# Mutating a minibinder against a Streptomyces SLOG family protein

The target was a SLOG family protein from Streptomyces.

Target sequence: MKILVTGSRDWEDAATVERAIFHALYETKTAHRESVLIHGACPTGADAQAARYATAMGMHVLAVPAQWDRWGKSAGYIRNGEMIDLDPDVCLAFIRSRSRGASMTADLAEKAGIETRRVLA

Starting minibinder: MSLEEREEASLLGLDQAIYLAERALRLAESGRYEETRRILSALRTVIEFIEEVERGRDYSPEFLAEFRAASRELRDRIAEALEELRRARRR

The two are predicted to dock like this:
């Protein structure tokens, strides 16, 4: 199972991120070690929290960094499309204070037909 | 999910957690304490889940017996790993 995590850089509640990942795998009877956690390589917030949890629980972790040197201001948008193109089974979006960046990735996943779950704070 | 599917998924989740708790114990015995703490911290999510299942009322007696036995095994492995961490702090 491929789980895309996106979220605000200032997301604080790691337990909420961890529960969301756990329950997504529980619902599909999927082992952590047979699953991939996809994230945008943000060093803080939901990305970092999800990556730490995934590593601890034995999931495969696939970080997709933005290529700022190559694409400039477009790098974030391009990176988000690259994550969607990996065809995740579910997108988990952790959105604080109506962050537009995290909301945009969730909207893109939804438009691509990916099951998308938003957690607001 | 049907009741039977929830029972199967719950036991799968516990089996994975026992494996990870045993790994955490081995890491602690080898002096790899930060890795031990990370696994134990992540396993708090499984402990919360166990408590949710134990509050459920629809599960079969056969499942609950198996689930409780596996839950005790998980808690024992976690306790052993925690004891190794405590010994390290006293050294």
């Amino acid at each position: 199972m491929k789980i895309l995590v996106t979220g605000s850089r200032d997301w604080e509640d790691a337990a909420t991120v961890e529960r969301a990942i756990f329950h997504a795998l529980y619902e599909t009877k999927t082992a952590h070690r047979e699953s991939v956690l996809i994230h945008g390589a943000c060093p803080t917030g939901a990305d970092a929290q999800a990556a730490r949890y995934a590593t601890a629980m034995g999931m495969h972790v696939l970080a997709v960094p933005a290529q700022w040197d190559r694409w400039g201001k477009s790098a974030g948008y391009i990176r988000n499309g690259e994550m969607i193109d990996l065809d995740p089974d579910v997108c988990l979006a952790f959105i604080r204070s109506r962050s537009r960046g995290a909301s945009m990735t969730a909207d893109l996943a939804e438009k691509a037909g990916i099951e998308t779950r938003r957690v607001l704070a | 999910m049907s009741l039977e599917e929830r029972e199967e998924a719950s036991l799968l989740g516990l089996d994975q957690a026992i494996y990870l708790a045993e790994r955490a114990l081995r890491l602690a015995e080898s002096g790899r304490y930060e890795e031990t703490r990370r696994i134990l911290s992540a396993l708090r999510t499984v402990i919360e889940f166990i408590e949710e299942v134990e509050r459920g009322r629809d599960y079969s007696p056969e499942f609950l017996a198996e689930f409780r036995a596996a839950s005790r095994e998980l808690r024992d492995r976690i306790a052993e790993a925690l004891e190794e961490l405590r010994r390290a702090r006293r050294r």

All structures and outcomes here come from a structural model: they are plausible predictions that no experiment has checked.

## M1Y

The M1Y mutant underperformed the starting design in silico by a wide margin. The binder's N-terminal methionine had rested against target E27. With tyrosine there, the model found no convincing placement for the binder. A rigid ring may have suited this spot less than a flexible chain.

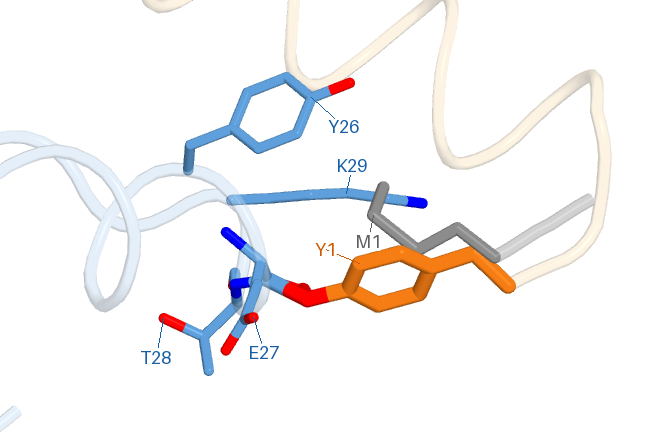
M1Y beside target Y26, E27, T28 and K29, with the old side chain in gray, the new one in orange and target residues in blue. Throughout, dashed lines are the polar contacts of just the one model drawn; the discussion ignores those that don't recur across predictions.

## R38E

R38E greatly outperformed the starting design in silico and became the running best. On the binder's second helix, arginine had only grazed target A56. Glutamate lightly touched both A56 and R52, while binder Q16 gained contact with target H32. The charge reversal probably helped by replacing repulsion from R52 with attraction.

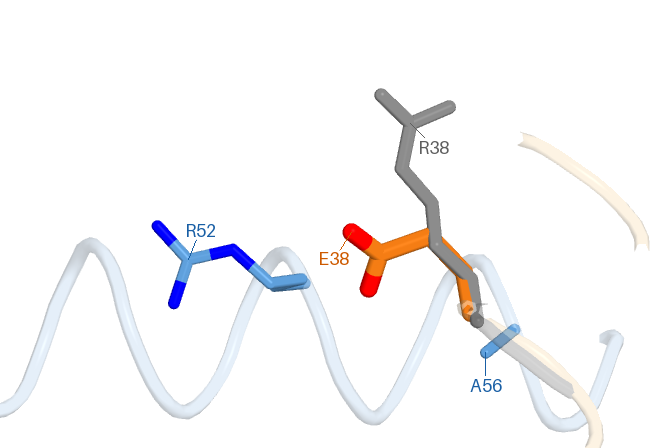
R38E with target R52 and A56.

## V46M

V46M fell far short of the running best in silico. Valine, on the second helix, had sat against target F22; methionine kept that contact and also reached target M57. The extra contact did not explain the loss, though a longer chain may have crowded the space.

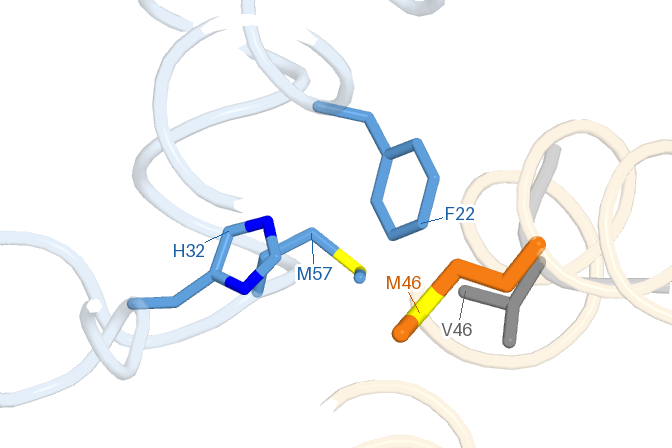
V46M with target F22, H32 and M57.

## R6K

The conservative swap R6K outperformed the running best in silico and was carried forward. Arginine and lysine, both positively charged, each just brushed target Y26 from the first helix, so the contacts offered no reason for the gain.

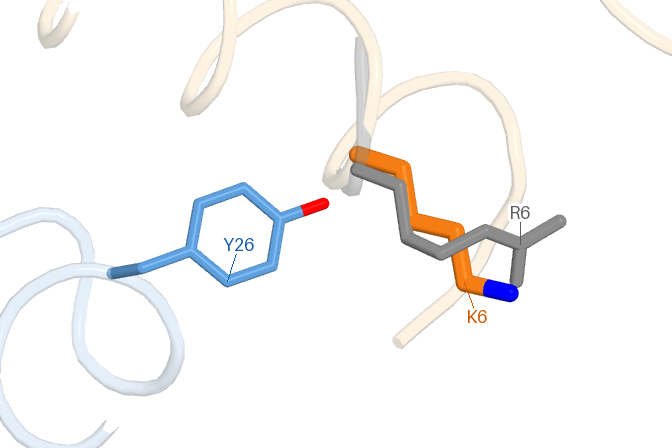
R6K near target Y26.

## F49W

With F49W, the design underperformed badly in silico. Phenylalanine on the second helix had nestled against the rings of target F22 and Y26, whereas the tryptophan mutant had no reliable pose. Its larger double ring was perhaps too much for this aromatic patch.

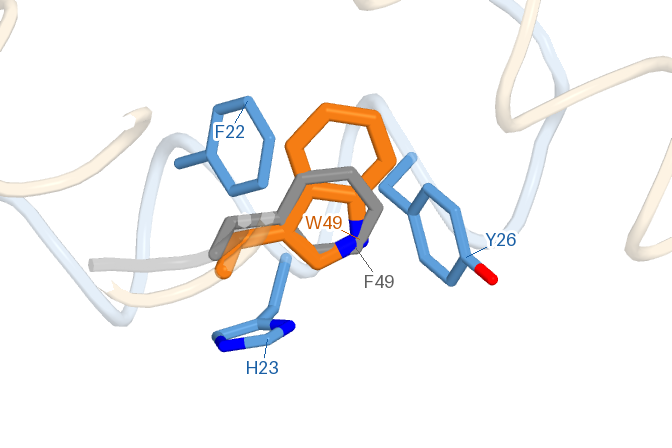
F49W with target F22, H23 and Y26.

## M1T

M1T heavily underperformed the running best in silico. By now, the methionine lay across target Y26, E27 and K29. Threonine held no lasting contact, and binder T45 lost touch with target E18. Taken with the tyrosine mutant, this suggested that the position needed both reach and flexibility.

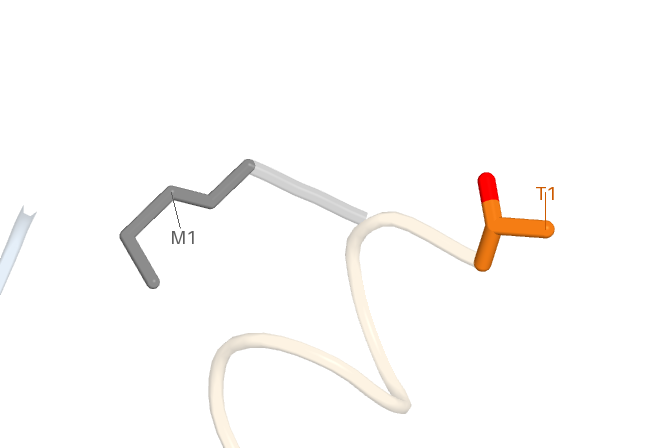
M1T, with the old binder laid onto the new pose and no target residue close enough to draw.

## I39V

Trimming the second helix's isoleucine with I39V gave a mutant that underperformed in silico. Isoleucine had fitted against target A56, which valine, one carbon smaller, scarcely reached. Binder T45 also lost a hydrogen bond to target E18. The missing carbon probably loosened a close hydrophobic fit.

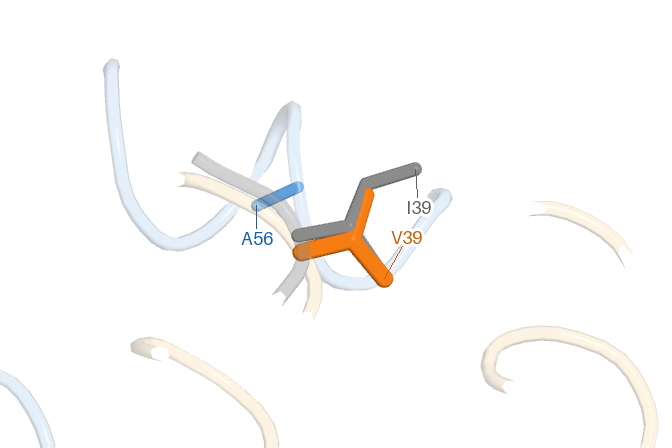
I39V next to target A56.

## I39Y

I39Y underperformed the running best in silico, and by a lot. Where isoleucine had met target A56, tyrosine left the model unable to settle on a pose. Since valine had also lost ground, the site appeared sensitive to size in both directions.

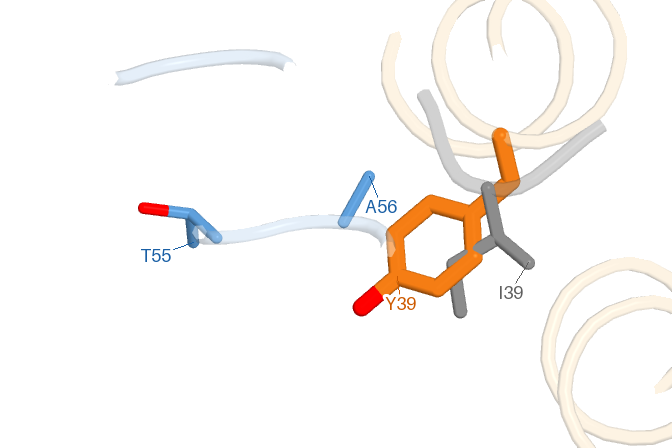
I39Y with target T55 and A56.

## K6L+A42L

The double mutant K6L+A42L sharply underperformed in silico. On the first helix, L6 pressed against target Y26, which lysine had only skimmed. On the second, L42 kept alanine's contacts with target Y53 and M57 and added E18. Binder S10 gained a hydrogen bond to target Y26, binder R23 gained one to the target's A56 backbone, and binder F49 reached target H23.

However, binder T45 left target F22, and binder E48 lost its salt bridge to target R19. The interface seemed to have shifted at the expense of useful contacts, but neither mutation could be blamed alone.

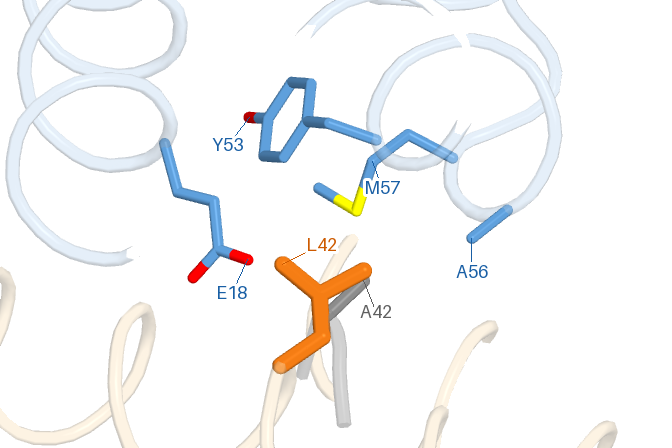
A42L with target E18, Y53, A56 and M57.

## L12Y

In silico, L12Y underperformed the running best by a large margin. Leucine on the first helix had been only just touching target K29. Tyrosine leaned on it more fully, but binder M1 lost contact with target E27. The ring may have gained its contact by disturbing the binder's N-terminal end.

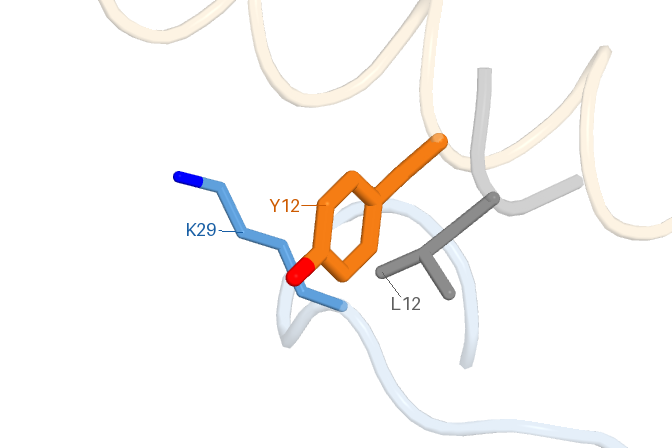
L12Y beside target K29.

## E38L

E38L left the design far behind the running best in silico. In that design, glutamate formed a salt bridge with target R52. Leucine lay against R52 and A56 but could not pair with a charge, and binder T45 lost contact with target E18. Glutamate had now beaten both a positive and a hydrophobic residue, pointing to negative charge as the useful feature.

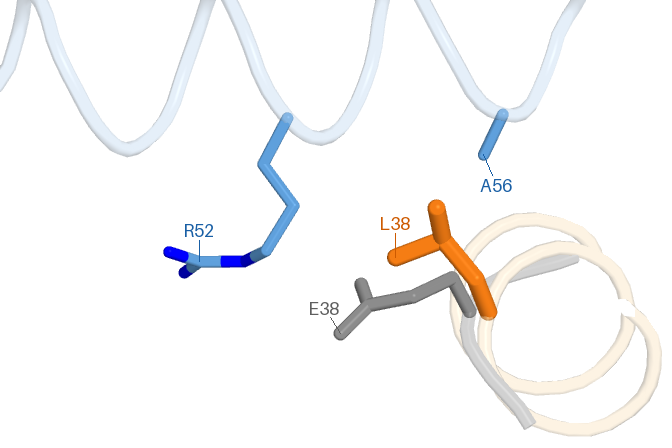
E38L with target R52 and A56.

## Q16E

Q16E outperformed the running best in silico and took its place. Glutamine on the first helix had touched target H32 and hydrogen-bonded to its backbone. Glutamate kept these interactions and added contact with target A31, hydrogen bonds to the H32 side chain and R33 backbone, and a salt bridge with R33.

A carboxylate can accept hydrogen bonds from backbone NH groups while pairing with arginine, which likely made it a good match for this loop. The gain came even though binder T45 lost contact with target E18.

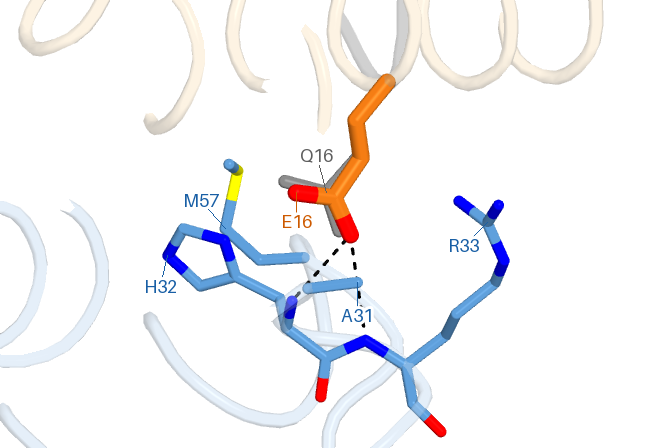
Q16E with target A31, H32, R33 and M57.

## Y19E

Y19E performed about level with the running best in silico and was not kept. The tyrosine, on the binder's first helix, had made no consistent target contact; glutamate formed a salt bridge with target R33. Binder E16 already paired with that arginine, so another partner may have added little.

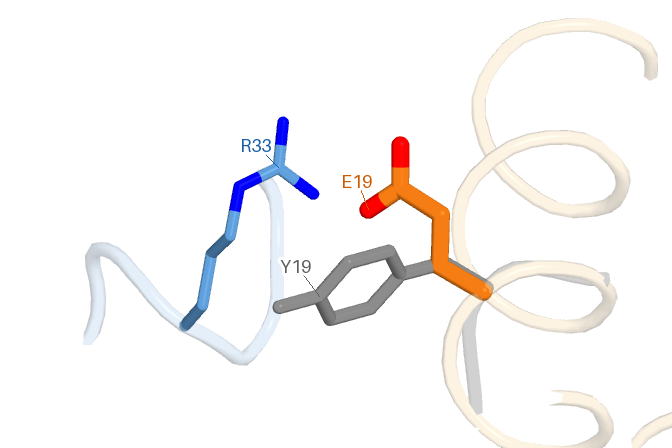
Y19E near target R33.

## I39F

The I39F mutant strongly underperformed in silico. Phenylalanine touched target A56 just as isoleucine had, but binder M1 lost contact with target Y26, and binder E16 lost its salt bridge to target R33. The ring may have nudged the whole binder out of position, consistent with the poor showing of tyrosine here.

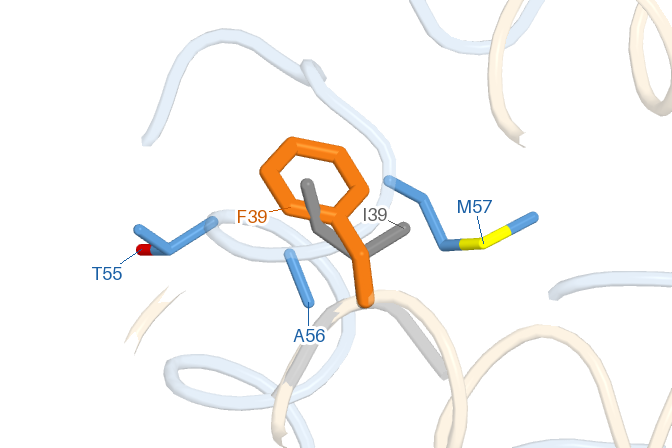
I39F with target T55, A56 and M57.

## G13Q+S41H

Together, G13Q+S41H outperformed the running best in silico, and both mutations were kept. Neither original residue had held a stable target contact. From the first helix, Q13 lay against target F22 and hydrogen-bonded to the target's T30 backbone and to H32. From the second, H41 merely grazed target E18.

Elsewhere, binder E5 gained a salt bridge to target K29, and binder L12 met target A31. Binder T45 gained contact with target Y53 but lost contact with R19 and its hydrogen bond to E18. Glutamine's reach and polar tip offered a plausible explanation for the improvement, but neither mutation was tested alone.

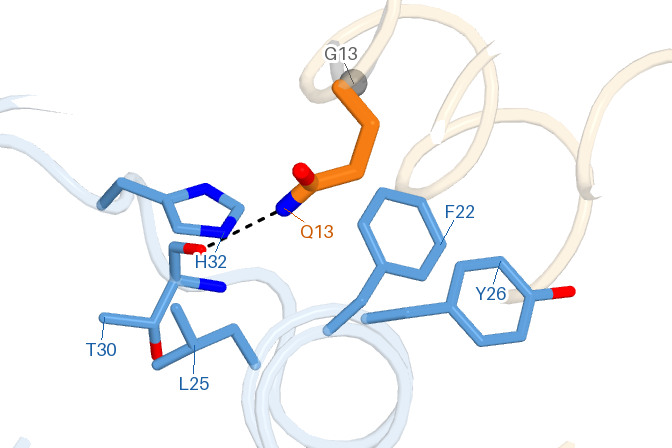
G13Q with target F22, L25, Y26, T30 and H32.

## L20M

L20M roughly matched the running best in silico, so leucine stayed. Both side chains rested on target M57 from the first helix, and the mutant added a contact between binder Q13 and target Y26. Either hydrophobic chain seemed adequate here.

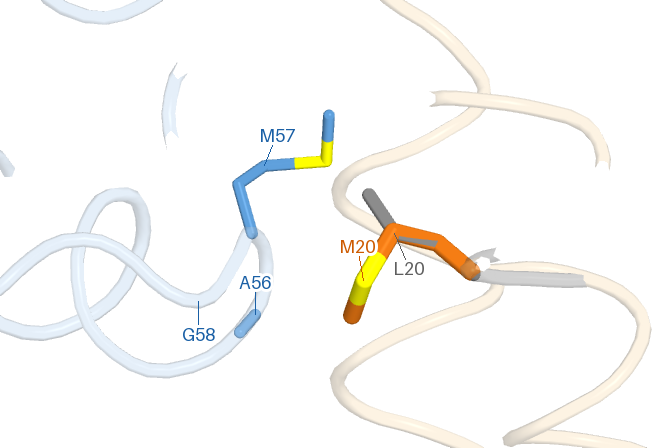
L20M with target A56, M57 and G58.

## The final design

The overall best design carried R6K+G13Q+Q16E+R38E+S41H. It far outperformed the starting design in silico, and its interface was predicted with confidence.

Final minibinder: MSLEEKEEASLLQLDEAIYLAERALRLAESGRYEETREILHALRTVIEFIEEVERGRDYSPEFLAEFRAASRELRDRIAEALEELRRARRR

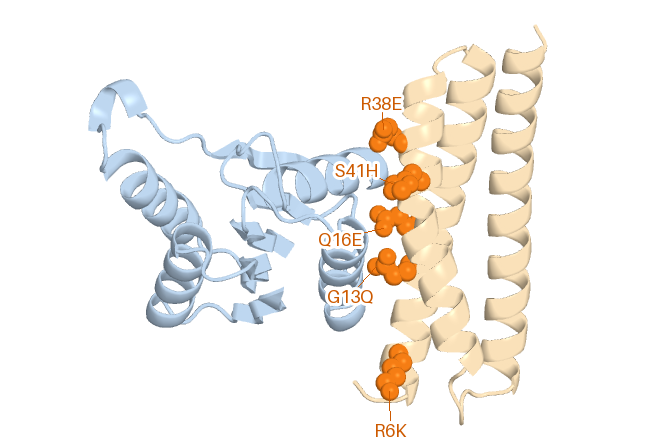
The whole final complex, with the target in pale blue, the binder in pale orange and side chains that differ from the start as orange spheres.

## What this target wants from a binder

The predictions favored closely fitted side chains over the target's hydrophobic helical surface. Binder F49 covered target F22 and Y26, and binder T45 met F22 and Y53. Binder I39 fitted target A56, while binder L20, A42 and L43 gathered around target M57, with A42 also touching Y53. At the N-terminus, a long, flexible methionine was preferred against target Y26 and E27.

Around that core, the predictions favored acidic residues facing the target's positive charges: binder E38 by target R52, and binder E16 at the A31–R33 loop, where it also bonded to the backbone. The final model further paired binder E5 and E8 with target K29, and binder E48 with target R19, although those positions were never mutated. Lysine was preferred to arginine at binder position 6, and Q13, which hydrogen-bonded to the target's T30–H32 loop, was favored in combination with H41.

The main thing to avoid, according to the predictions, was extra bulk: aromatic rings at binder positions 1, 12 and 39, methionine at 46 and tryptophan at 49. Shortening positions 1 or 39 also hurt, as did giving up the negative charge at 38. New contacts alone were a poor guide, since several mutants gained them and still did no better, or much worse.